# Designing a minibinder for a DjlA N-terminal domain protein

The target is a co-chaperone DjlA N-terminal domain-containing protein from Myxococcota.

Target sequence: MVRFTDAALARLRDRLQHRGERPSVVMPNASASTTQVLEAMHIVTEYGPLCEAMFLVMLADGRVKNVERDVLRGALRTLTDDRVRSNQIESMLDAAARNVAEHGFKARLDEVIHRLKGDPARAELTYVLAAAVAAADDKVVPEEQAVLDTLCEGLGLDEKRVLELMADFTRQA

Starting binder: QSSYFDFIYDVYLQLIKNLYRKARKRVKKRNRKRLDEFYRLLMSLLKALKNSDNEAEKEIIIKALKIAVSMFPDDLRRARR

Every structure and outcome here is a model's prediction, plausible but never checked by experiment.

## The binder's first helix and N-terminus

What happens when the starting binder takes Q14N, L15M and S70A?

The design ranks worse. In the first helix, L15 rests against target A40 and M41, while methionine keeps only A40, perhaps fitting less snugly. Binder positions 14 and 70 only graze the target either way.

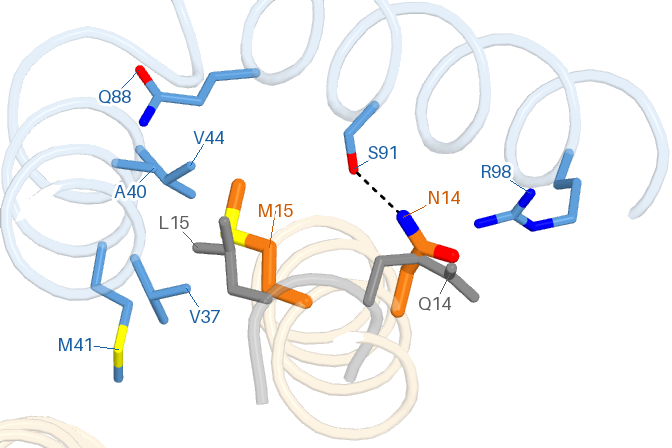
L15M and Q14N near target A40, M41 and S91, with old side chains gray, new ones orange and target residues blue. In every panel, a dashed line is a polar contact in that particular model; the text counts only contacts that most of the models share.

How does the starting binder fare with V11A and R32K?

It comes out far behind in the prediction, with no reliable placement on the target. Binder V11 originally nestles against target V44, S91 and M92, while binder R32 makes no lasting contact. Alanine offers less nonpolar surface, but neither mutation can be singled out.

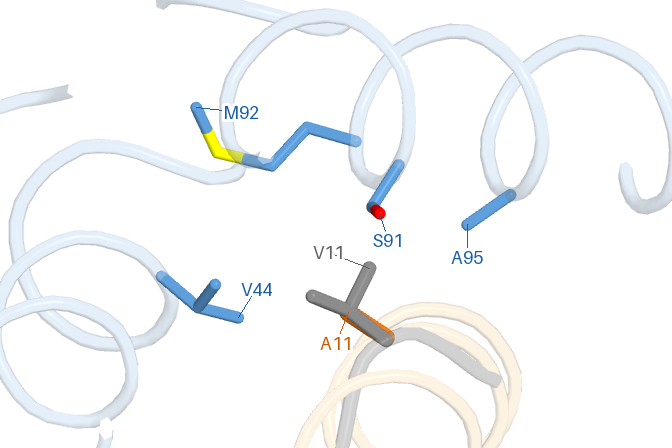
V11A beside target V44, S91 and M92.

What do S2A, Y4I and A23L do together?

They bring a large predicted gain, creating the best design so far. Binder A2 trades serine's hydrogen bond to target E111 for packing against H103. Binder I4 keeps tyrosine's contacts with target P49 and R115 and adds a backbone hydrogen bond to E111. Binder L23 brushes target T34, which binder L19 and V69 now also touch. Better nonpolar fit at both ends of the helix may explain the gain.

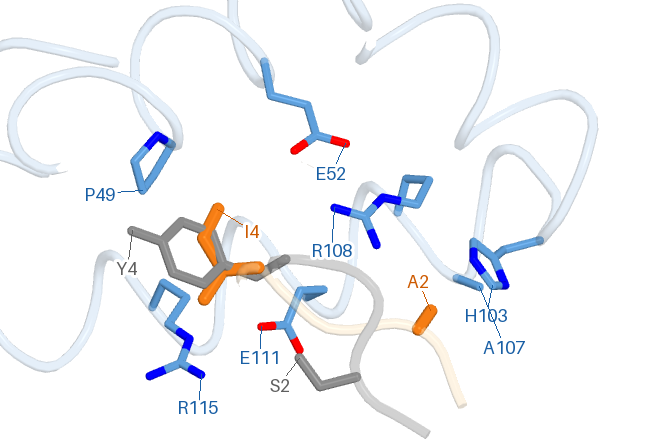
Y4I and S2A among target P49, H103, E111 and R115.

What follows from adding R26L and K28N?

This pair is predicted to boost binding and is carried forward. Binder R26, at the first helix's far end, only skims target S31 and S33. Neither L26 nor loop position 28 holds a steady contact, so the contacts leave the gain unexplained.

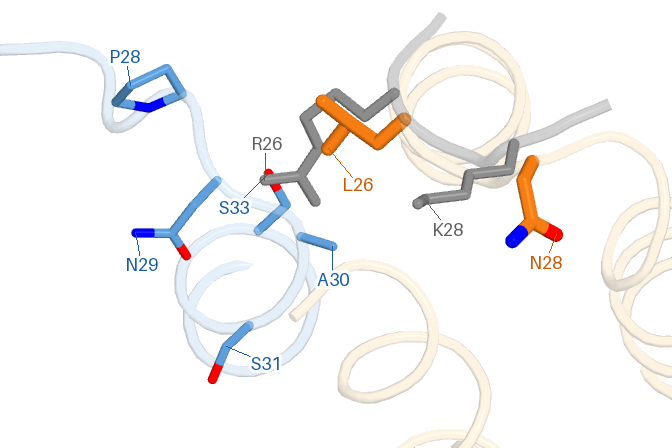
R26L and K28N near target N29, S31 and S33.

Where do Y12F and K22E leave the design?

It falls behind in the prediction. Binder Y12 hydrogen-bonds to the backbone of target M41. Phenylalanine still packs against M41 and V44 and reaches T45, but lacks the hydroxyl for that bond, a plausible cost. Binder E22 gains contact with target A32, while binder E55 loses its salt bridge to target R115.

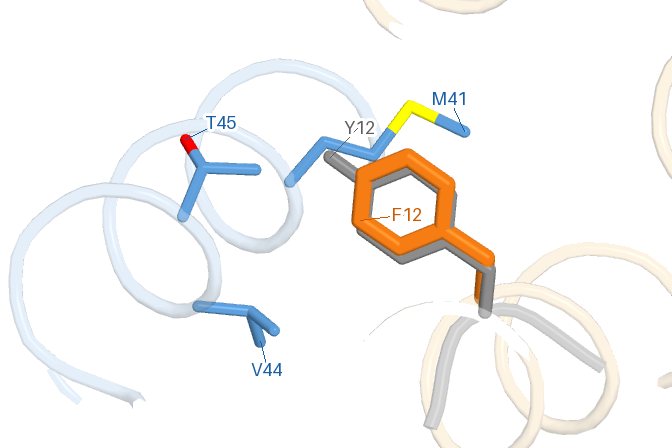
Y12F beside target M41, V44 and T45.

## Across the binder's three helices

What is the effect of Q14N, L41E and D75F?

The result is a large predicted loss, although binder N14 hydrogen-bonds to target S91, which glutamine only grazed. Binder positions 41 and 75 have no stable target contact before or after, so contacts explain little. Replacing a leucine with a charge might unsettle the binder's own fold.

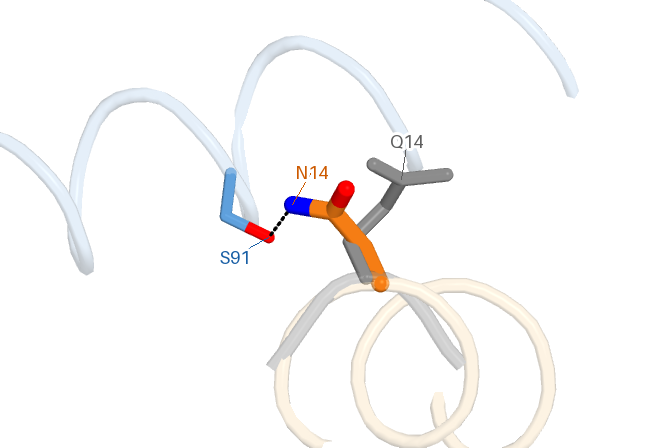
Q14N next to target S91.

How do I4A, E55V and L65N perform?

They rank far worse, and the model cannot place the binder confidently. Alanine shortens binder I4, which lay against target P49 and R115. In the third helix, valine cannot make E55's salt bridge to target R115, and asparagine replaces a leucine that brushed target M41. Weakening both contacts with R115 may matter.

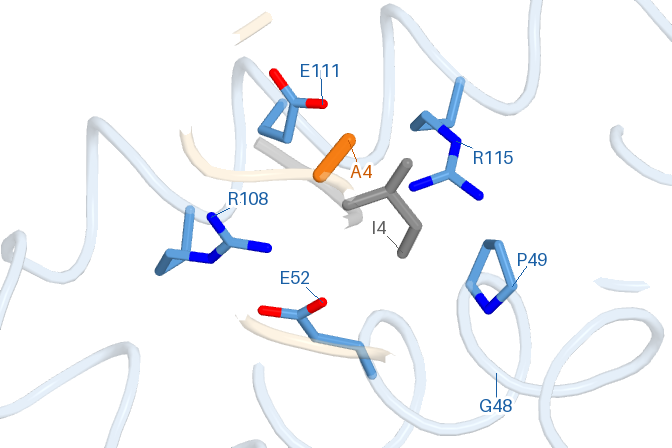
I4A near target P49, E111 and R115.

What comes of F7H, K66M and R77W?

They are predicted to diminish binding sharply. Binder F7 lies among target V44, G48, M92, A95 and A96, and the smaller, more polar histidine loses V44 and G48. Binder M66 retains lysine's packing on target L38, M41 and H42 but not its hydrogen bond to T45. Either loss could contribute. Binder position 77 remains peripheral.

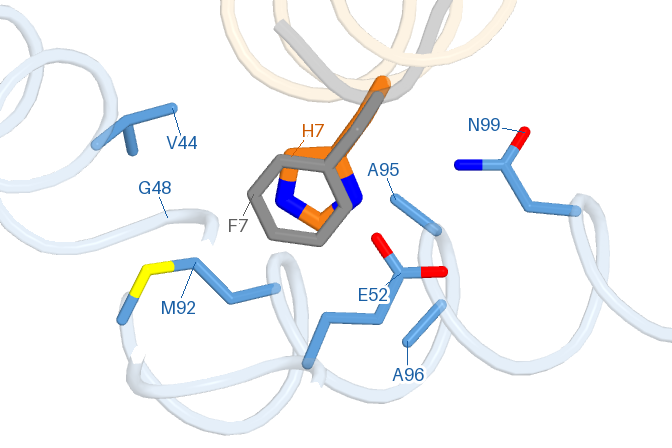
F7H among target V44, G48, M92, A95 and A96.

What about S3N, I8Q and K22Y?

The design comes out far behind in the prediction. Binder N3 preserves the backbone hydrogen bond to target R108, and binder Y22 finds target N29, where lysine had no partner. Binder Q8 replaces isoleucine's packing on target T45 with a hydrogen bond, which may poorly repay the cost of stripping water from an amide.

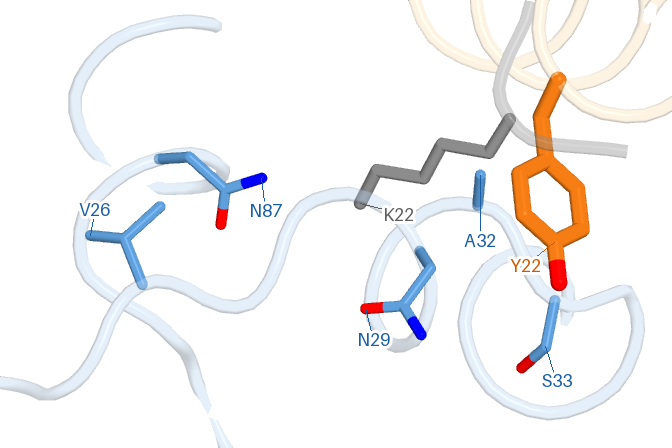
K22Y near target N29, A32 and S33.

How does the binder respond to D6N, Y12R and L19Y?

It ranks far worse, without a trustworthy bound arrangement. Arginine puts a charge where binder Y12 met the nonpolar target M41 and V44, and tyrosine may be too bulky where binder L19 met target T34 and V37. Binder D6 made only glancing contacts.

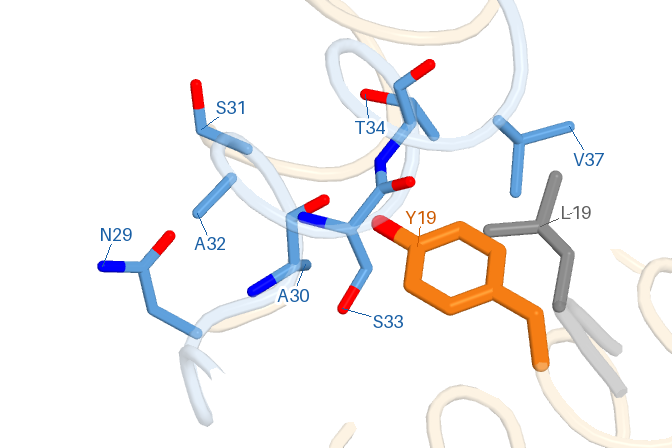
L19Y, overlaid on the earlier design's pose, near target S33, T34 and V37.

## The two ends of the first helix

What do A2R and L26Y change?

They produce a predicted loss. Binder R2 keeps alanine's contact with target H103 and adds A107, while binder position 26 stays out of steady contact. Binder D10 swaps a hydrogen bond to target N99 for a salt bridge to R98. These contacts offer no clear cause.

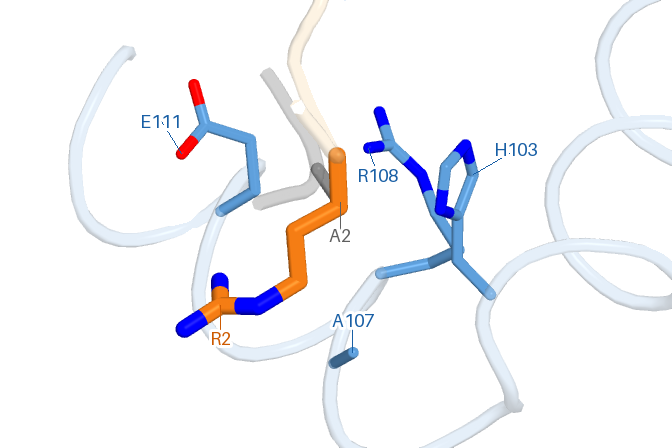
A2R beside target H103 and A107.

How do L19E, S70A and R78K compare with the best design so far?

They rank far worse. Binder E19 keeps leucine's contact with target V37 and hydrogen-bonds to S33, but loses T34. A carboxylate probably suits this partly nonpolar patch poorly. Binder A70 and K78 make only faint contact.

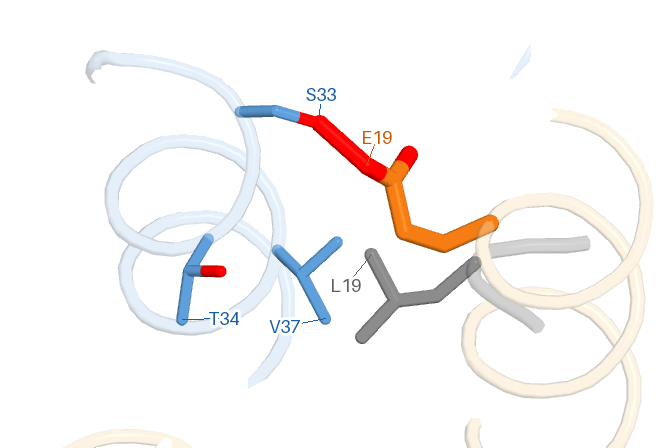
L19E beside target S33, T34 and V37.

## The middle of the interface

What is predicted for D6N, F7M and R77S?

A large loss is predicted. Binder M7 touches the same target residues as phenylalanine, but a flexible chain may fill the site less well than a ring. Binder N6 and S77 shed faint contacts, and the backbone hydrogen bonds from binder S3 and I4 to target R108 and E111 disappear.

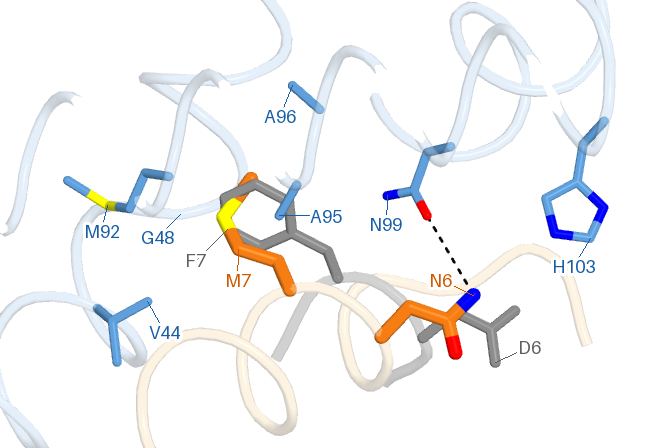
F7M and D6N near target V44, M92, A95, N99 and H103.

How does the pair Y12D and K66F fare?

It lands far behind in the prediction, with no dependable pose. Both binder positions originally press on target M41. Aspartate substitutes a short, charged group for tyrosine's ring, and phenylalanine cannot make lysine's hydrogen bond to target T45, so this patch probably suffers from both sides.

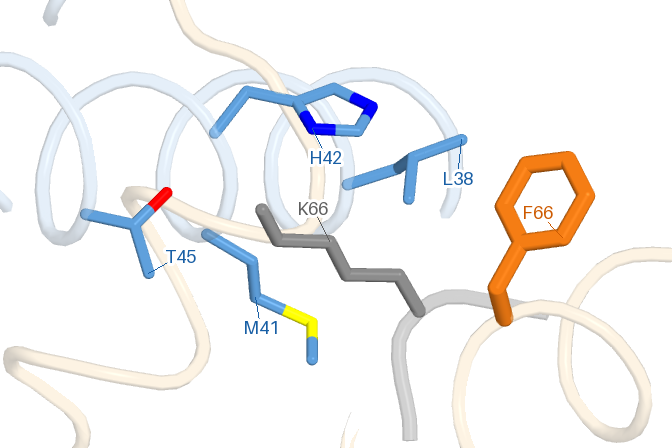
K66F, overlaid on the earlier design's pose, near target L38, M41, H42 and T45.

What happens with V11S and E55Q?

Together they are predicted to diminish binding greatly. Binder S11 keeps valine's contact with target V44 but loses M92, and brings a hydroxyl into nonpolar surroundings. Neutral binder Q55 gives up the salt bridge to target R115. Either could account for the loss.

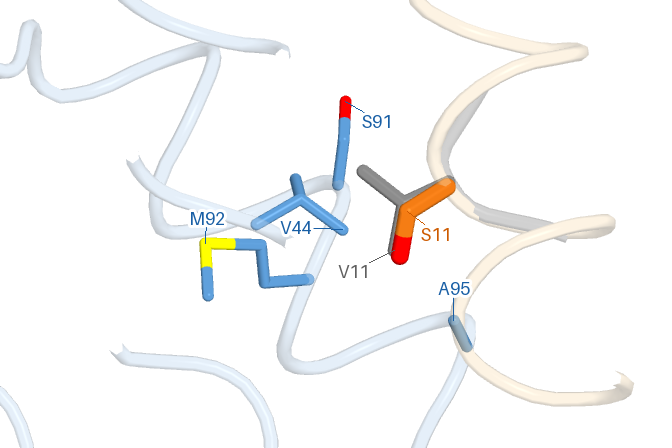
V11S beside target V44 and M92.

What results from V11A, K22E and S70A?

The design comes out ahead in the prediction and becomes the best design so far. Binder A11 also keeps target V44 and loses M92, so losing M92 is tolerable. Binder E22 hydrogen-bonds to target N87, where lysine had no partner, and binder A70 still grazes target L38. Binder I8 and Q14 gain packing on target V44 and S91, respectively. Each mutation appeared earlier in a losing design, so its effect apparently depends on the accompanying sequence.

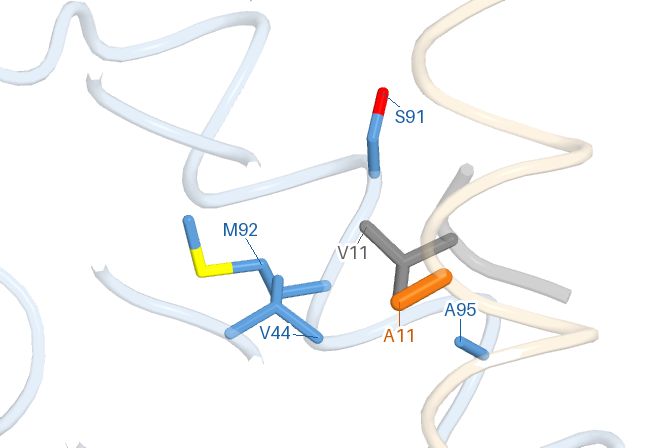
V11A among target V44, S91, M92 and A95.

Where do Y12F, L15M and L42Y take this design?

They rank far worse. Binder F12 again lacks the hydrogen bond to target M41's backbone, and exchanges V44 for T45. Binder M15 keeps target A40 and M41 and gains V44, but loses leucine's contacts with Q88 and S91. These losses may loosen the helix. Binder position 42 has no steady target contact either way.

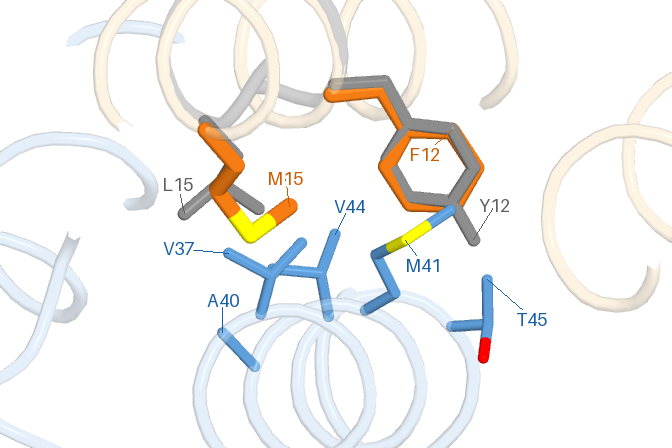
L15M and Y12F near target A40, M41, V44 and T45, with the old binder overlaid on the new pose.

## The whole interface

The best design overall carries S2A, Y4I, V11A, K22E, A23L, R26L, K28N and S70A. It ranks far better than the start, and its predicted interface is confident.

Final binder: QASIFDFIYDAYLQLIKNLYRELRKLVNKRNRKRLDEFYRLLMSLLKALKNSDNEAEKEIIIKALKIAVAMFPDDLRRARR

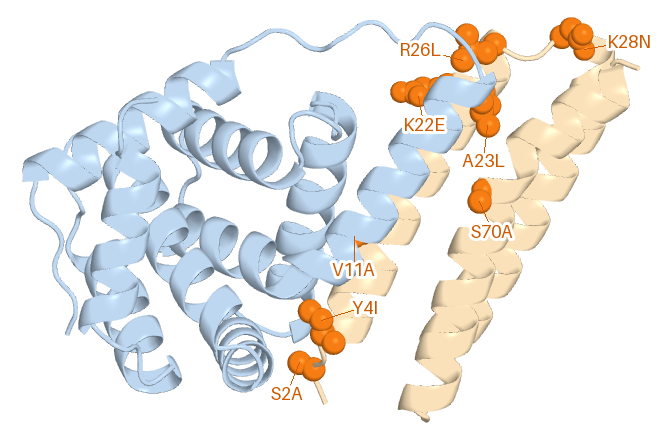
The final complex, with the target pale blue, the binder pale orange and side chains that differ from the start as orange spheres.

What does this target want from a binder?

The predictions favor a largely nonpolar face on the binder's first helix, although mutations came in groups and individual preferences are inferences. At its core are aromatic F7 against target V44, G48, A95 and A96, and Y12, whose ring and hydroxyl engage target M41. Binder I8 and a small nonpolar residue at 11 cover target V44, while leucines at 15, 19 and 23 meet target A40, V37 and T34, respectively.

Near the N-terminus, the predictions favor small A2 against target H103 and branched I4 against P49 and R115. In the third helix, binder V69 packs on target L38 and M41, and K66 combines packing with hydrogen bonds to target H42 and T45. Binder E22 supplies a polar edge contact with target N87.

The predictions disfavor designs with polar replacements at binder positions 7, 8 or 11, charges at 12 or 19, methionine at 7 or 15, or the loss of Y12's hydroxyl, K66's amine or E55's charge. A new hydrogen bond alone is no assurance of a predicted gain.